# Reshaping a nanobody against an Actinomycetes transcriptional regulator

The target was a transcriptional regulator from Actinomycetes, possibly a single domain of it: MSQATRWFARPYVAAESLDELRGPTRGTLTLPRRLDWGPRRPFDLNNDRHLVIMYETVLNEARQIEDVRQYINKQILVRLWDRLTLPPDVRRLWEERIPELRKRSAA

The starting nanobody, numbered sequentially along its chain, was: QVQLVESGGALVQPGGSLRLSCAASGFTSPIFSMRWYRQAPGKEREWVAGMYVKYGTISYEDSVKGRFTISRDDARNTVYLQMNSLKPEDTAVYYCNVQADRHYWGQGTQVTVSS

The two are predicted to dock like this:
Amino acid sequence: MSQATRWFARPYVAAESLDELRGPTRGTLTLPRRLDWGPRRPFDLNNDRHLVIMYETVLNEARQIEDVRQYINKQILVRLWDRLTLPPDVRRLWEERIPELRKRSAA
Amino acid sequence: QVQLVESGGALVQPGGSLRLSCAASGFTSPIFSMRWYRQAPGKEREWVAGMYVKYGTISYEDSVKGRFTISRDDARNTVYLQMNSLKPEDTAVYYCNVQADRHYWGQGTQVTVSS
Repeated sequence: MSQATRWFARPYVAAESLDELRGPTRGTLTLPRRLDWGPRRPFDLNNDRHLVIMYETVLNEARQIEDVRQYINKQILVRLWDRLTLPPDVRRLWEERIPELRKRSAA
Repeated sequence: QVQLVESGGALVQPGGSLRLSCAASGFTSPIFSMRWYRQAPGKEREWVAGMYVKYGTISYEDSVKGRFTISRDDARNTVYLQMNSLKPEDTAVYYCNVQADRHYWGQGTQVTVSS
């Protein structure tokens, strides 16, 4: 008898508008462990490869709205959106909430 | 339907070893990460070990580093946690978490380390 019981994880978190997203645009930062469970590493916000990894990490791991408001910047998010590898439900949720992103993700 | 089946939890003496398994089935979306968490009585659930599929990254909470090893069998869609040199403070319910279209959790498997 398999005793697996399936629970849906907590829903992904998204902002209601780009104006909520006031994250940093310059310098170096390290995400808190609750968002980045991997190797502790600084992200260089002037380096697009670092930004892609950081943004994927925040968007995938956020558990509360402040997690995205504090770390995601609206101009950067719009610029990177098509380059992010995200779970379909994350991409869908953000595009439903923020239609400007949907236009960028349509090919 | 998505299912996560954890197994391998047991009562063991300090210094012993256990291998936990998390068999994942029914996923129709790509898997992005696989992780182990644990929750001791009266404490918050804490991350123990994990792997990101995209980057091949494996990492561990400091208190288990060197004693625990996470691994994956892609053919069986199963993730493992090999736990060596077990200590009383490792006593907890261990949960598997798989992130795909959303985060999925198993029911947990009890590990008890008692002298």

Every structure and binding outcome below was predicted by computation, and none was measured.

## Around the nanobody's binding loops

The first mutant, S29→F in CDR1, was predicted to destabilize the complex. The serine had no consistent contact with the target, and the bulkier mutant could not be placed reliably, so the contacts offered no explanation. The starting design remained the parent sequence, the best design so far.

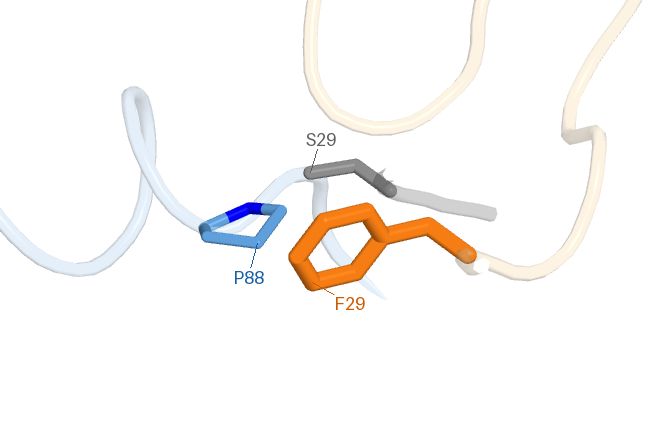
S29→F near target P88, with the old side chain in gray, the new one in orange and the target in blue. In every panel, a dashed line is a polar contact in that particular model; the text counts only contacts that most of the models share.

With S33→G/R35→Y/G50→T/R102→M, spanning all three CDRs, the modelled interface deteriorated. The binder's S33 and R35 had rested against target W37, while R35 and R102 formed salt bridges with target E61 and D89, respectively. No convincing binding mode emerged. Losing those charges may have hurt, though no single change could be blamed.

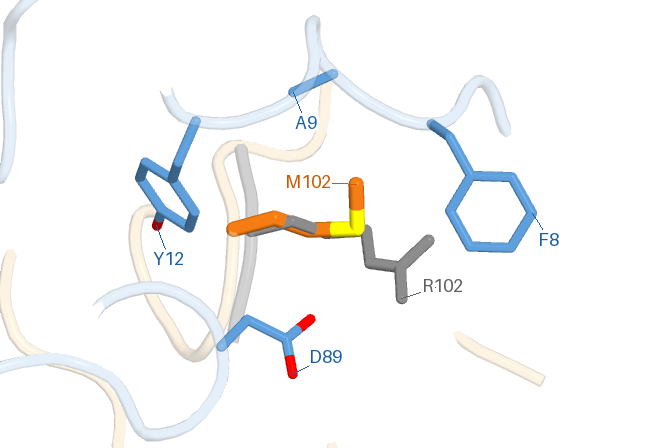
R102→M overlaid on the parent's pose, with target F8, A9, Y12 and D89.

Y55→S in CDR2 was expected to reduce affinity. The tyrosine had lain against I53 and hydrogen-bonded to E56 on a target helix. Serine keeps a hydroxyl but probably lacked the reach for either job, and the mutant's position was uncertain.

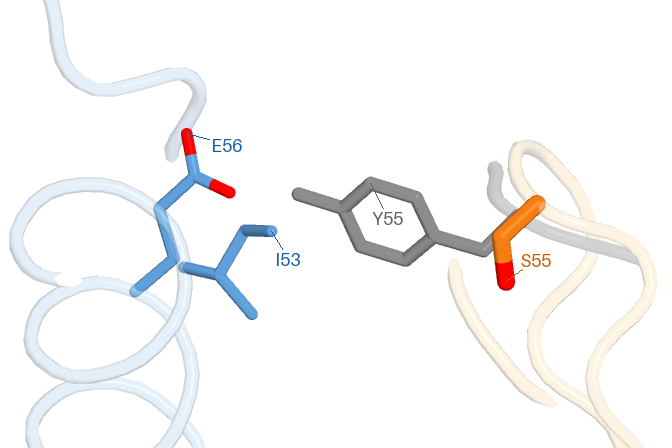
Y55→S beside target I53 and E56.

For S33→M/Y52→D/T57→F/R102→V, predicted affinity decreased. The changes replaced side chains touching target W37 and P39, trading an aromatic ring for a charge at position 52, and removed the arginine paired with target D89. Without a dependable model, their effects could not be separated.

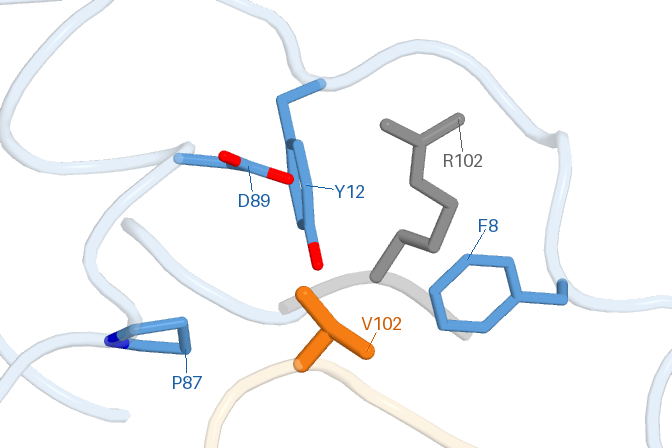
R102→V among target F8, Y12, P87 and D89.

G50→V in CDR2 was predicted to diminish binding. The glycine had only grazed target W37. A branched side chain may have crowded that tryptophan or its neighbours, although the complex was too uncertain to show it.

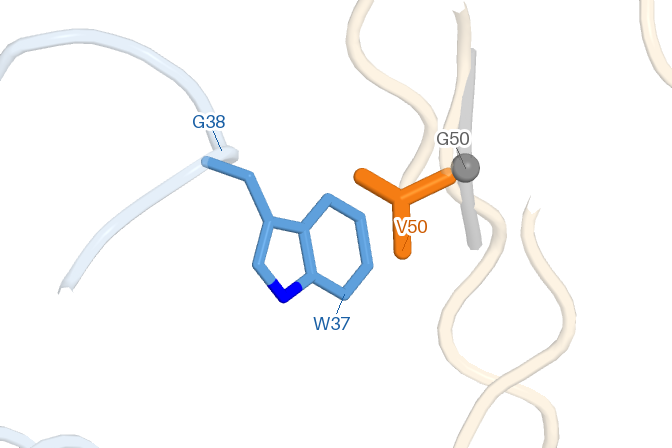
G50→V overlaid on the parent's pose, with target W37 and G38.

The combination S33→G/Y52→E/S59→G/R102→N was predicted to destabilize the complex. The binder's S33 and Y52 had pressed against target W37, S59 had hydrogen-bonded to its backbone, and R102 had paired with target D89. No clear arrangement replaced these contacts, perhaps because glycines and a glutamate made poor surroundings for a tryptophan.

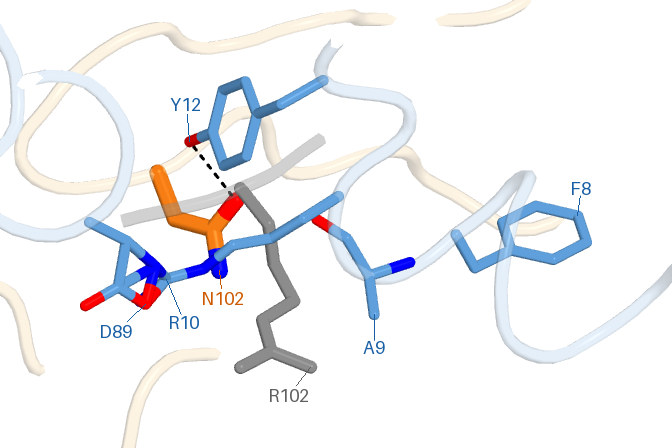
R102→N with target F8, A9, R10, Y12 and D89.

## CDR3 and the target's Y12 and D89

With Y52→W/Q99→H/D101→N/Y104→V, the modelled interface improved greatly. In CDR2, W52 kept the contact with target W37 and also reached I53. In CDR3, Q99 had merely brushed the target, whereas H99 hydrogen-bonded to its Y12 and leaned on N60. V104 made no lasting contact, where the tyrosine had skimmed target W7.

The binder's D101 had also held a negative charge close to target D89. Neutral N101 instead hydrogen-bonded to that residue's side chain and backbone, nestled against target P88, and bonded to target Y12 through its own backbone. Replacing repulsion with hydrogen bonding plausibly helped, but none of these changes was tested alone. All four passed into the new parent sequence.

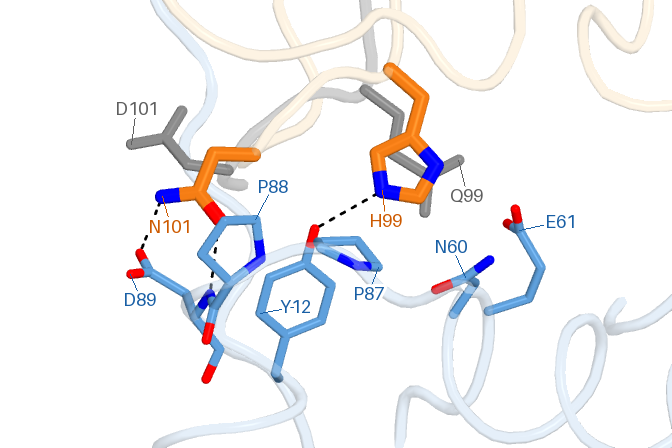
D101→N and Q99→H with target Y12, N60, E61, P87, P88 and D89.

## CDR1 against the target's loops

S33→T was expected to reduce affinity. Both side chains touched target W37, so the contacts did not account for the difference, though threonine's extra methyl group may have fitted awkwardly.

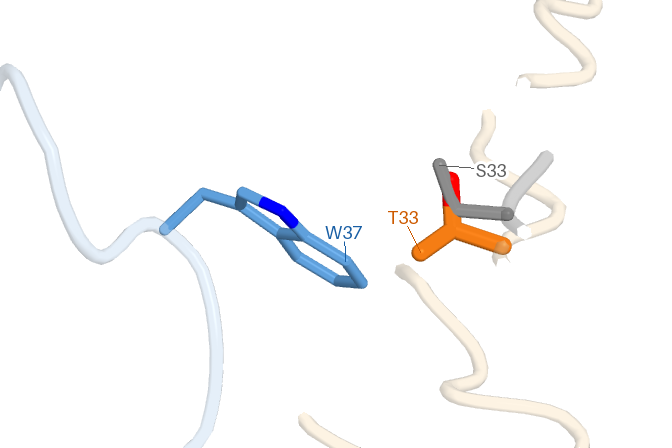
S33→T next to target W37.

After F32→G, predicted affinity decreased sharply. The phenylalanine had covered T85, L86 and P87 in a target loop. Glycine has no side chain to fill that space, which likely explained why the mutant found no convincing fit.

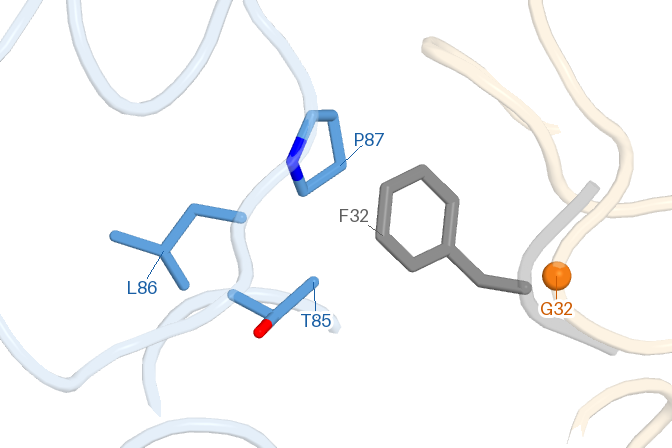
F32→G overlaid on the parent's pose, with target T85, L86 and P87.

## CDR2 and the loop around target P39

S59→A was predicted to boost binding. In this parent sequence the serine touched target P39 but no longer bonded to the W37 backbone, so its hydroxyl was probably dispensable. Alanine preserved the P39 contact with a nonpolar group, and elsewhere binder R102 gained contact with target F8. The change was kept.

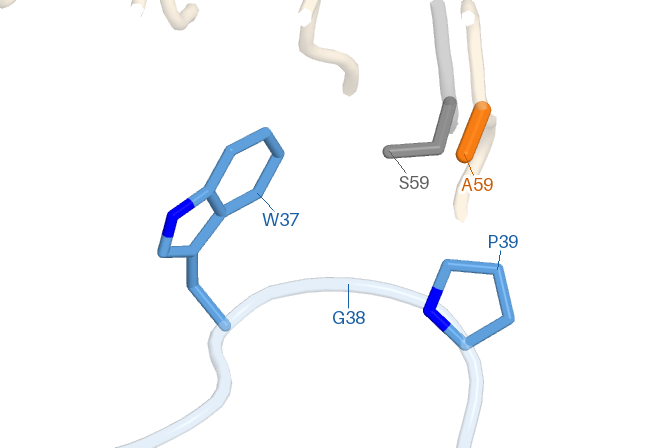
S59→A beside target W37, G38 and P39.

At the same position, A59→P was predicted to stabilize the complex. Proline met target P39 just as alanine had, leaving the gain unexplained by the contacts. Its ring may have offered more nonpolar surface or stiffened the backbone. P59 joined the parent sequence.

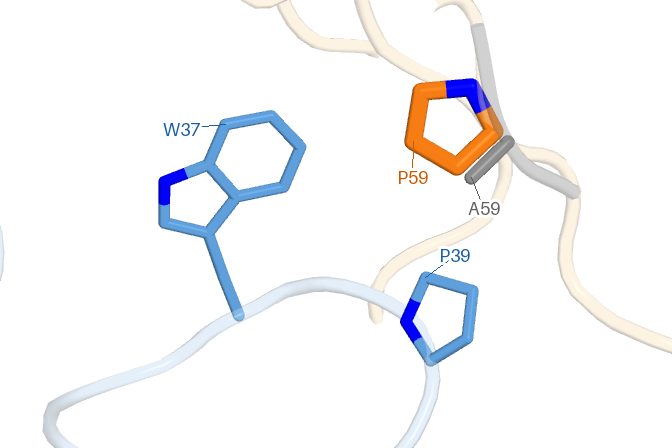
A59→P with target W37 and P39.

Under W52→Y/Y55→S/H99→Q/H103→R, the modelled interface deteriorated severely. The binder's W52 had by now spread across target W37, G38 and R41, while Y55 engaged I53 and E56. Its H99 and H103 had hydrogen-bonded to target Y12 and the N60 backbone, respectively. The mutant could not be positioned with confidence. Y55→S, unfavorable alone earlier, probably contributed.

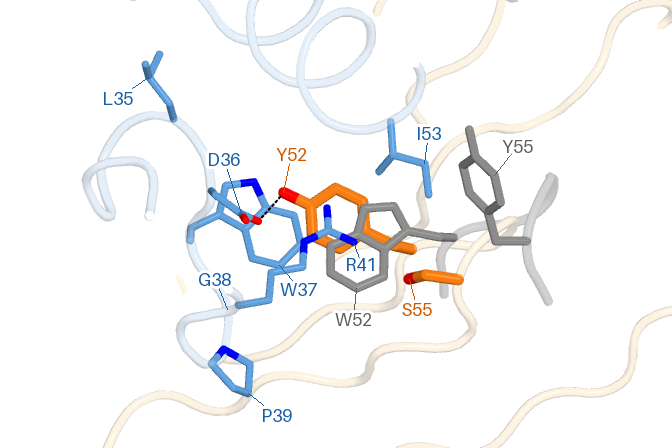
W52→Y and Y55→S with target residues including W37, G38, P39, R41 and I53.

## Around target T85 to D89

F32→H in CDR1 was expected to reduce affinity substantially. Histidine retained contact with target P87 but lost T85 and L86. Elsewhere, binder W52 parted from target G38, and binder R102 from target Y12. Together with the glycine mutant, this suggested that the site needed a large hydrophobic side chain, for which a smaller polar ring was no substitute.

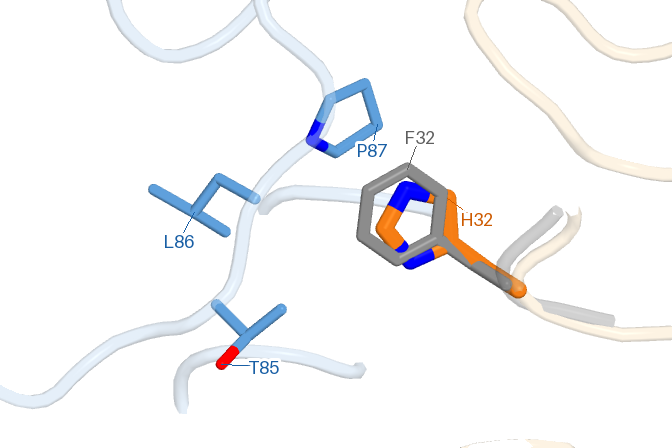
F32→H beside target T85, L86 and P87.

K54→I/Y55→S/N101→D/H103→R was predicted to diminish binding drastically. The binder's K54 had formed a salt bridge with target E56 and a hydrogen bond with T85, neither of which an isoleucine side chain can make. The mutant also shed the Y55 ring, replaced H103 and restored the charge that had faced target D89. Any of these could have mattered, and no trustworthy complex emerged.

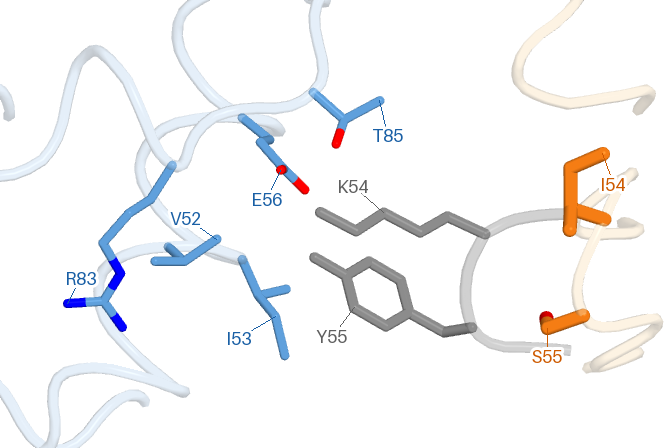
K54→I and Y55→S overlaid on the parent's pose, with target V52, I53, E56, R83 and T85.

With R102→G in CDR3, predicted affinity decreased. The arginine had lain along target Y12 and formed a salt bridge with D89, whereas glycine offered only a backbone hydrogen bond to Y12. Binder N101 lost its own bond to Y12, and H103 its bond to target N60, suggesting that the arginine also helped hold CDR3 in shape.

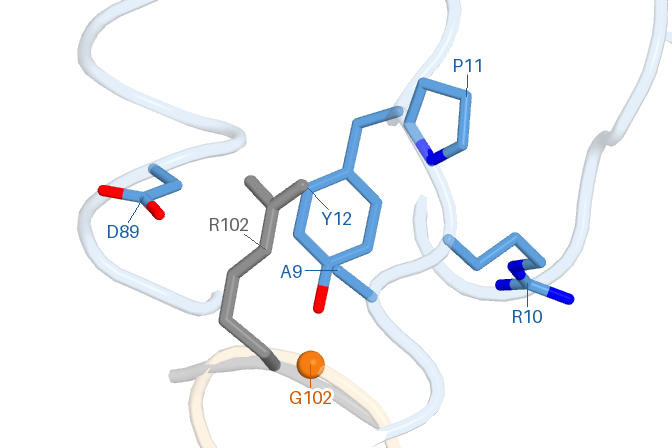
R102→G with target A9, R10, P11, Y12 and D89.

S29→F, now applied to the current parent sequence, was predicted to destabilize the complex markedly. As before, the serine had no regular partner on the target and the mutant's placement was unreliable. An effect on the shape of CDR1 was possible, but the contacts gave no answer.

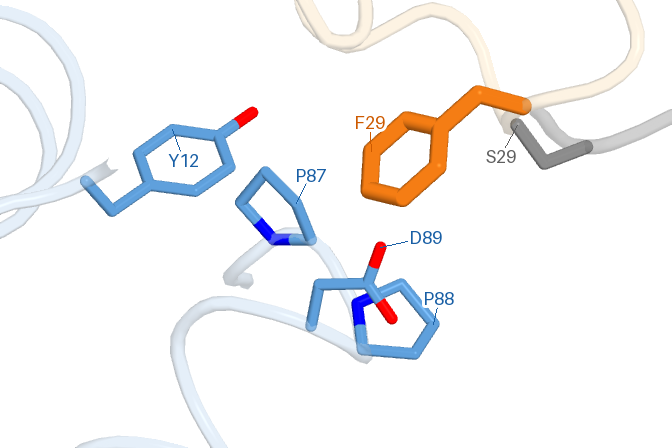
S29→F with target Y12, P87, P88 and D89.

## Around target W37 and N60

For M34→V/W52→Y/P59→S/H99→Q, the modelled interface deteriorated greatly. Neither residue at binder position 34 engaged the target consistently. Y52 touched and hydrogen-bonded to target W37 but lacked the tryptophan's reach to G38 and R41. S59 exchanged target P39 for G38 and a bond to the W37 backbone, and Q99 bonded to target N60 instead of Y12. Framework W47 also lost target G38 and P39, and R102 lost target Y12. The new hydrogen bonds apparently did not repay the lost packing, although no one change could be held responsible.

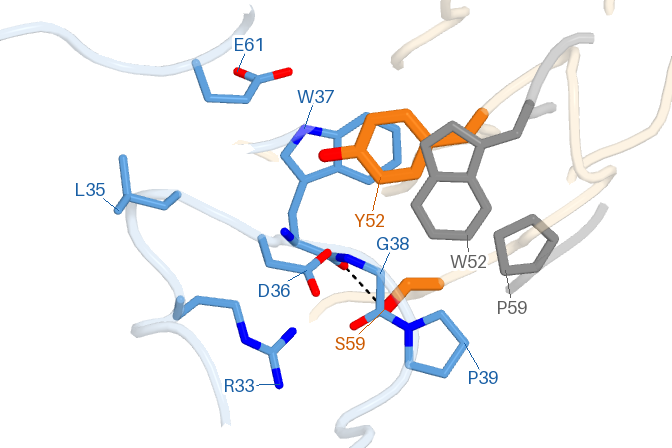
W52→Y and P59→S with target residues including D36, W37, G38, P39 and E61.

## The whole interface

The best design overall carried Y52→W/S59→P/Q99→H/D101→N/Y104→V. Its predicted binding was far better than that of the starting nanobody, and its interface was modelled with moderate confidence.

Its sequence was: QVQLVESGGALVQPGGSLRLSCAASGFTSPIFSMRWYRQAPGKEREWVAGMWVKYGTIPYEDSVKGRFTISRDDARNTVYLQMNSLKPEDTAVYYCNVHANRHVWGQGTQVTVSS

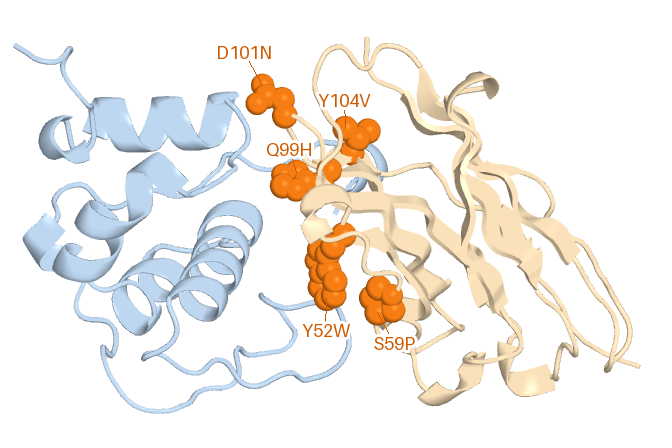
The final complex, with the target in pale blue, the binder in pale orange and side chains that differ from the start as orange spheres.

The predictions favored a binder that surrounded the target's W37 loop, with tryptophans at 47 and 52, proline at 59, and small residues at 33 and 50. They also favored phenylalanine at 32 against target T85 to P87, and tyrosine at 55 against I53 and E56.

Acidic target residues were met by positive charges: binder R35 with E61, K54 with E56, and R102 with D89, though only R102 was tested alone. In CDR3, the preferred design offered hydrogen-bonding histidines at 99 and 103 and a neutral asparagine at 101. Support for these, as for W52, came from grouped changes, and W47 was never varied.

The predictions argued against phenylalanine at 29, branched side chains at 33 or 50, and shrinking the residues at 32, 55 or 102. Less directly, they also disfavored a negative charge facing target D89.